Student: The target is a DUF3168 domain-containing protein from Pseudomonadota.

Target sequence: MILRLDAVRERLIAHIPVLSRIGNAADFADLVEKDRLPQVTPAAFVSFGGLIGGQADVAAGMFRQHYSEGVAVVLMDRFQSDPRGDQALRDMSPMVGDVIDAVAGWGPDDAVGVFQLAQADLVGAKNGVLVFQIDFQLNDQLRITR

Starting minibinder: SSEIERIRRANREKGNFLHPGDTGRKIRLKDGRRLIVVAARRLSDDVWRVPSVVYDPDGKNSRESSLIISVSQVQ

In silico complex, binder last:
Amino acid sequence: MILRLDAVRERLIAHIPVLSRIGNAADFADLVEKDRLPQVTPAAFVSFGGLIGGQADVAAGMFRQHYSEGVAVVLMDRFQSDPRGDQALRDMSPMVGDVIDAVAGWGPDDAVGVFQLAQADLVGAKNGVLVFQIDFQLNDQLRITR
Amino acid sequence: SSEIERIRRANREKGNFLHPGDTGRKIRLKDGRRLIVVAARRLSDDVWRVPSVVYDPDGKNSRESSLIISVSQVQ
Repeated sequence: MILRLDAVRERLIAHIPVLSRIGNAADFADLVEKDRLPQVTPAAFVSFGGLIGGQADVAAGMFRQHYSEGVAVVLMDRFQSDPRGDQALRDMSPMVGDVIDAVAGWGPDDAVGVFQLAQADLVGAKNGVLVFQIDFQLNDQLRITR
Repeated sequence: SSEIERIRRANREKGNFLHPGDTGRKIRLKDGRRLIVVAARRLSDDVWRVPSVVYDPDGKNSRESSLIISVSQVQ
């Protein structure tokens, strides 16, 4: 199966109980439409990071193609009495590590490959909320009988 | 378009990362589509990959996508 967003989301739910909310992109969009960020933090949202096709061949009626599936995990945490965000960044570091530990090196049951860490950065600090973006890539294979 | 440059400057001064589609930002493209930005990754000075929820111009349908957009496409 392609698009393992739900598998990643379920993986995070199972392995990171400190996250009070783990939603998908639609859940996040609903919050934004109501002009709010998550009230209960820490929270994570799993978003589609794209598909990139790779090398392909055909042999004995089988089409095979390598591809990469991107998944972005957006981790959010509120800070209140920390004007520079130093304590919030310190508190967020273990949660970033927990996300990486849960996903990197793991693959869904129907995948040939495993997720690998592509990039992780602090991408926002606004209205008392830190936003960390953690990008993963799954290298997998399409196999289609023709 | 100047909003992206303002964010870049502010985050450079603080040492934070900048991208044009800050998480949670509502963006309207020149072709009429509307985005709610979930994530973004800078590919070049003016180009980002933007995991987002994308609404068609008529507002009836939305989809999760990972668009490659430039600042010139933003209204």

Tutor: All structures and outcomes here are model predictions, so experiments might show something different.

Student: What does K14A+S66A do to the binder?

Tutor: It ranks higher than the start and becomes the incumbent, the design that further swaps build on. On strand 5, A66 loses serine's hydrogen bond to the target's G49 backbone but still rests against F48 and G49, so that bond seems dispensable. Helix position 14 has no lasting target contact either way, while binder S1 gains a backbone hydrogen bond to target D86. Neither swap can be credited alone.

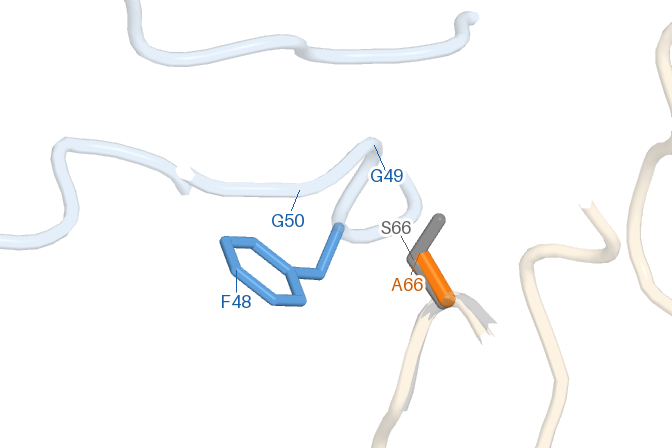
S66A beside target F48, G49 and G50, with the old side chain gray, the new one orange and target residues blue. In every panel, a dashed line is a polar contact in that particular model; a bond that most other predictions lack is treated as absent in the text.

Student: And F17K+S62K?

Tutor: This variant ranks higher and takes over as incumbent. Loop position 17 stays off the target, but K62 on strand 5 forms a salt bridge with target D30, where serine had no steady partner. Binder R8 and Y55 also gain hydrogen bonds, to the target's A125 backbone and E33 respectively. The charge pair plausibly helps, though it isn't tested separately.

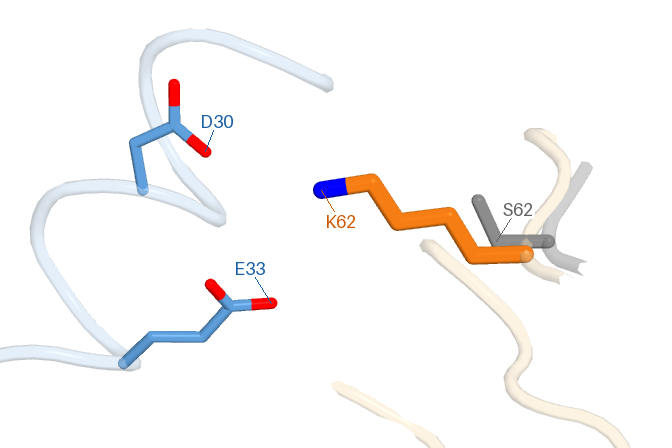
S62K with target D30 and E33.

Student: How does I36L+A39P+A40G fare?

Tutor: It ranks far lower, with no reliable placement on the target. In the incumbent, I36 on strand 2 sits against the target helix at A29, V32 and E33, while loop residues A39 and A40 meet target Q133. Proline restricts a backbone and glycine loosens it, so the loop may be distorted, or leucine's different branching may fit poorly.

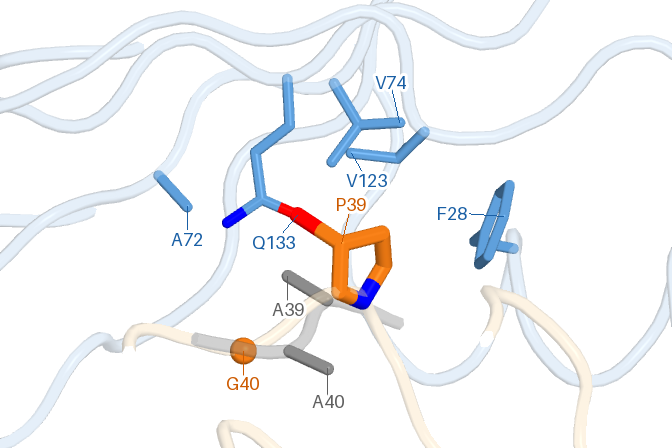
A39P and A40G near target F28, V123 and Q133.

Student: What about S1K+K26Y+S65W?

Tutor: That ranks far lower, and its binding mode is uncertain. Binder K26, on strand 1, normally touches target V32 and pairs with D35, a salt bridge tyrosine cannot make. The binder's S1 backbone bonds to target R84 and D86, and its S65 only grazes target F48. Lost charge or added bulk could be responsible.

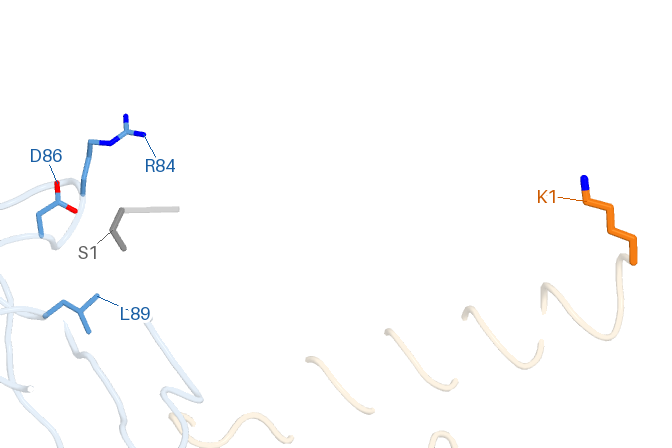
S1K laid onto the earlier pose, with target R84, D86 and L89.

Student: Where does I4L+G21W+Y55F land?

Tutor: Lower than the incumbent. In the binder's helix, I4 nestles against target G85, L89 and L130, whereas leucine only brushes that area. Loop residue G21 shares a backbone hydrogen bond with target V123, which tryptophan loses. On strand 4, F55 still touches target E33 but lacks the hydroxyl that bonded to it. Each loss may contribute.

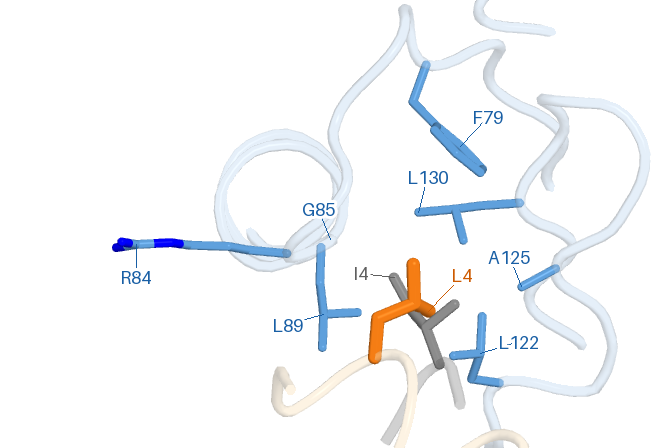
I4L among target F79, G85, L89 and L130.

Student: What happens with H19N+R42P+V71D?

Tutor: It ranks higher, making it the new incumbent. Loop positions 19 and 71 and strand position 42 have no stable target contact before or after. Binder A40 even loses its hydrogen bond to target Q133, and R41 its packing against target D135, though that salt bridge stays. The contacts don't explain the gain.

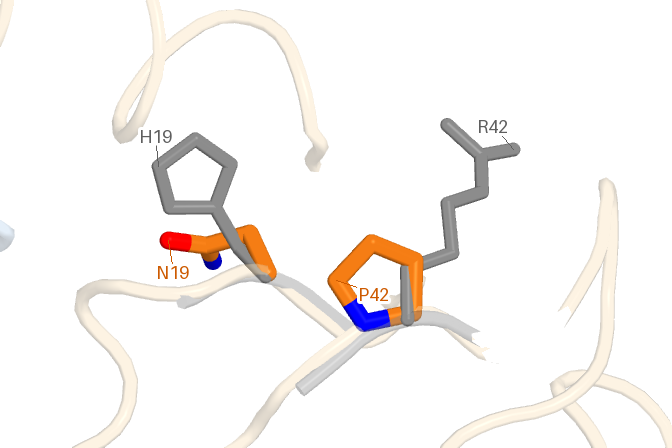
H19N and R42P, with no target residue near enough to draw.

Student: And E3I+R34N+R41A?

Tutor: The variant ranks far lower and has no dependable docked structure. The incumbent's R41, on strand 3, forms salt bridges with target D121 and D135, lies against Q119 and Q133, and bonds to the Q133 backbone. Alanine has neither the reach nor the charge, making it the likeliest cause. However, binder E3 touches target L122, and R34, though off the interface, changes too.

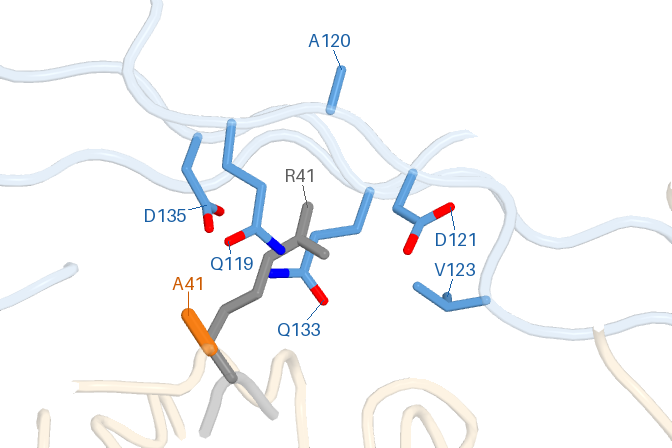
R41A facing target Q119, D121, Q133 and D135.

Student: What comes of I36W+A39T?

Tutor: A far lower rank, with no convincing complex. Tryptophan may be too large for the spot I36 fills against target A29, V32 and E33. Threonine also adds a branch where binder A39 meets target Q133, so either could interfere.

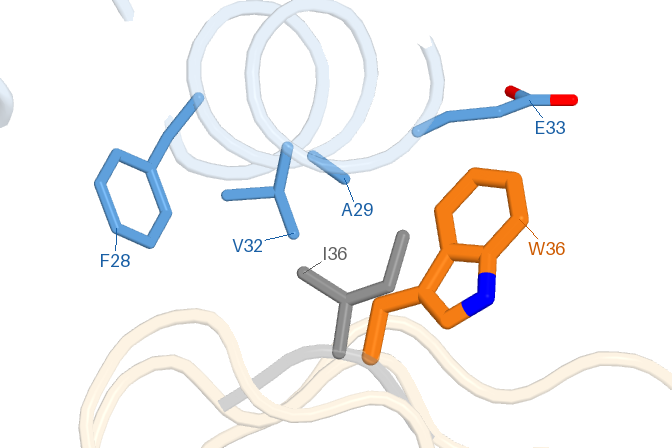
I36W beside target F28, A29, V32 and E33.

Student: How about I4H+P20Q+R49N?

Tutor: It ranks far lower, and the binder shifts. H4 gives up isoleucine's contacts with target G85 and L130. Loop residue Q20 trades proline's packing on target V123 for a hydrogen bond to Q119. On strand 4, N49 bonds to the backbone of target G49, which arginine only skimmed. Binder S1 and I7 lose contacts too, so the new polar bonds apparently cannot replace the N-terminal region's hold.

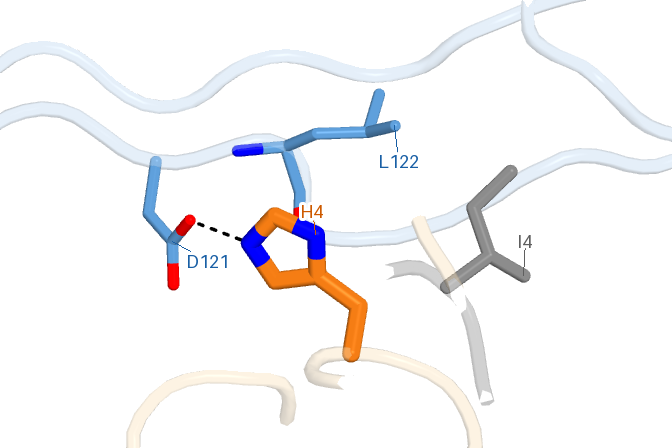
I4H near target D121 and L122, with the old binder laid onto the new pose.

Student: What does E3L+E64M do?

Tutor: This pair ranks far lower. L3 keeps glutamate's contact with target L122. On strand 5, however, E64 hydrogen-bonds to target S47 and the F48 backbone, while methionine merely lies against L5 and A25. Losing those polar links is a plausible cause, and binder S1 also drops its bond to target R84.

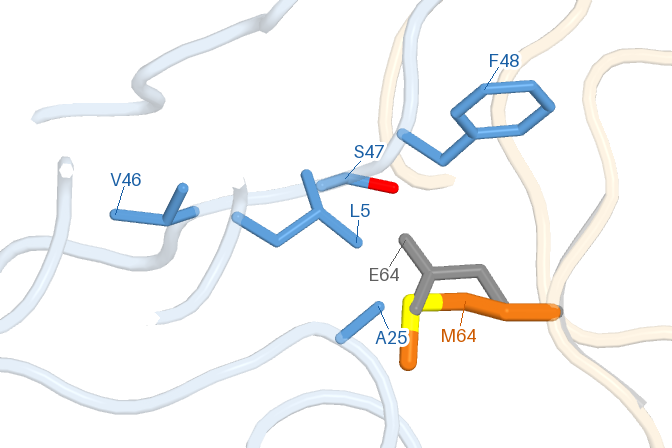
E64M with target L5, A25, S47 and F48.

Student: And V37A+P51Y+Y55K?

Tutor: Against the incumbent, it ranks far lower. Position 37 hardly reaches target F28 either way. On strand 4, Y51 extends proline's contact with target F48 to G49 and A72, and K55 replaces tyrosine's packing and hydrogen bond at target E33 with a salt bridge. Binder E64 loses its bond to target S47. These mixed changes don't clearly explain so large a drop.

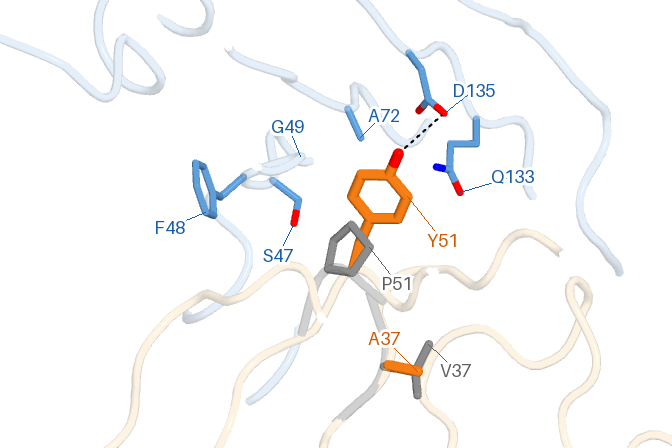
P51Y and V37A near target S47, F48, G49 and A72.

Student: How does R41Y+A66S compare?

Tutor: It ranks far lower, without a trustworthy pose. Serine at 66, beside target F48 and G49, was compatible with docking in the starting design. Suspicion therefore falls mainly on Y41, which cannot form arginine's salt bridges to target D121 and D135.

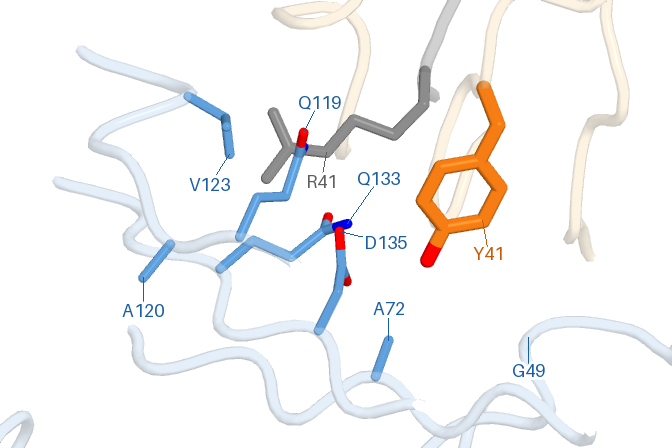
R41Y with target Q119, V123, Q133 and D135.

Student: What about R41L+R49Y+S52V?

Tutor: This also ranks far lower, its position unresolved. The incumbent's R49 and S52, on strand 4, make only glancing contact, R49 with target G49 and I52, and S52 with target S47. Removing R41's charge is again the likely problem, though it never changes alone.

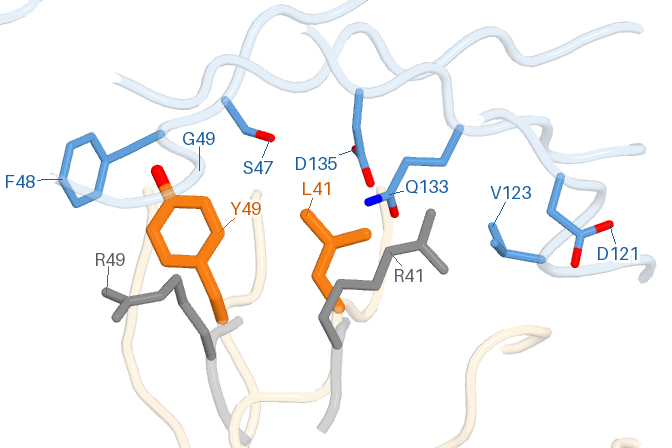
R41L and R49Y near target G49, D121, Q133 and D135.

Student: Where does S1G+V37T fall?

Tutor: Far lower in rank. G1 keeps the backbone bond to target D86 but loses the one to R84, and binder P20 comes off target V123. T37, like valine, scarcely meets target F28. Glycine might loosen the terminus, or polar threonine unsettle strand 2, but the contacts leave the size of the drop unexplained.

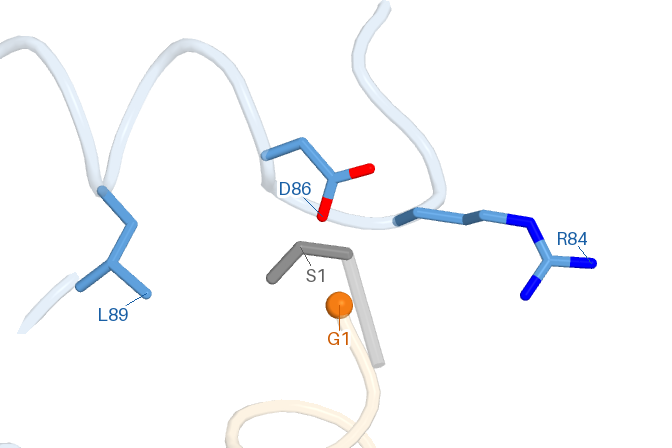
S1G beside target R84, D86 and L89.

Student: What happens with I7F+R8W+K26F?

Tutor: The variant ranks far lower. The incumbent's I7 lies on target L122 and G124, and its R8 bonds to the target's A125 backbone. F7 instead meets target E33 and D35, while W8 has no steady partner, suggesting the bulky rings displace the helix. F26 still touches target V32 but forfeits the D35 salt bridge.

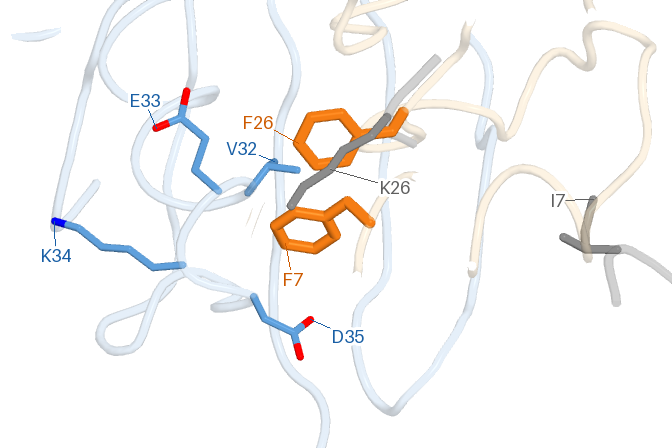
I7F and K26F near target V32, E33 and D35, with the old binder laid onto the new pose.

Student: And I36W+A66V?

Tutor: It ranks far lower, and no clear binding mode emerges. Both variants with W36 behave this way, which suggests crowding at target A29, V32 and E33. Valine could also be too bulky where binder A66 meets target F48 and G49.

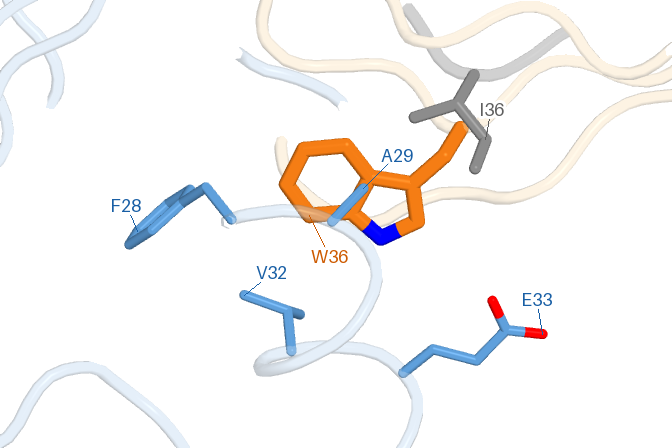
I36W with target F28, A29, V32 and E33.

Student: Which design is best overall?

Tutor: The incumbent carrying K14A+F17K+H19N+R42P+S62K+S66A+V71D, which ranks far higher than the start and has a confidently predicted interface.

Final sequence: SSEIERIRRANREAGNKLNPGDTGRKIRLKDGRRLIVVAARPLSDDVWRVPSVVYDPDGKNKRESALIISDSQVQ

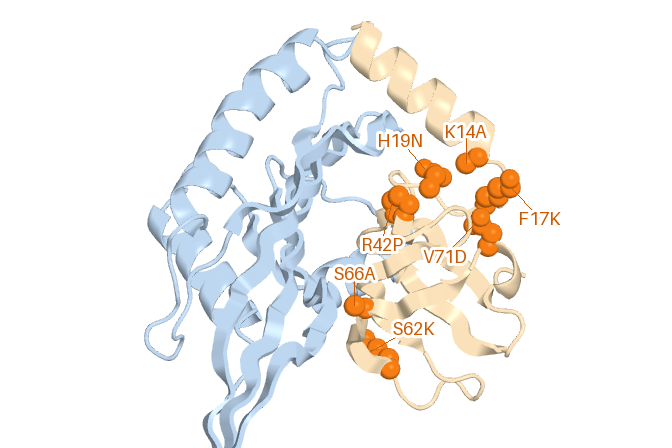
The whole final complex, with the target pale blue, the binder pale orange and side chains that differ from the start as orange spheres.

Student: So what does this target want from a binder?

Tutor: Since the swaps come in groups, single-position preferences are inferences. The predictions favor positive side chains facing the target's aspartates: R41 at D121 and D135, K26 at D35, and K62 at D30. They also favor hydrogen bonds from binder E64 to target S47 and F48, and from Y55 to target E33.

For packing, they favor modest aliphatic side chains: I36 against the target helix, I4 at target G85 and L130, I7 at target L122 and G124, and a small A66 at target F48. Binder S1, R8, P20 and G21 look worth keeping for their contacts around target R84, D86 and V123 to A125. They disfavor variants that remove R41, put large aromatic rings at 7, 8, 21, 26 or 36, or trade the polar links for hydrophobic bulk.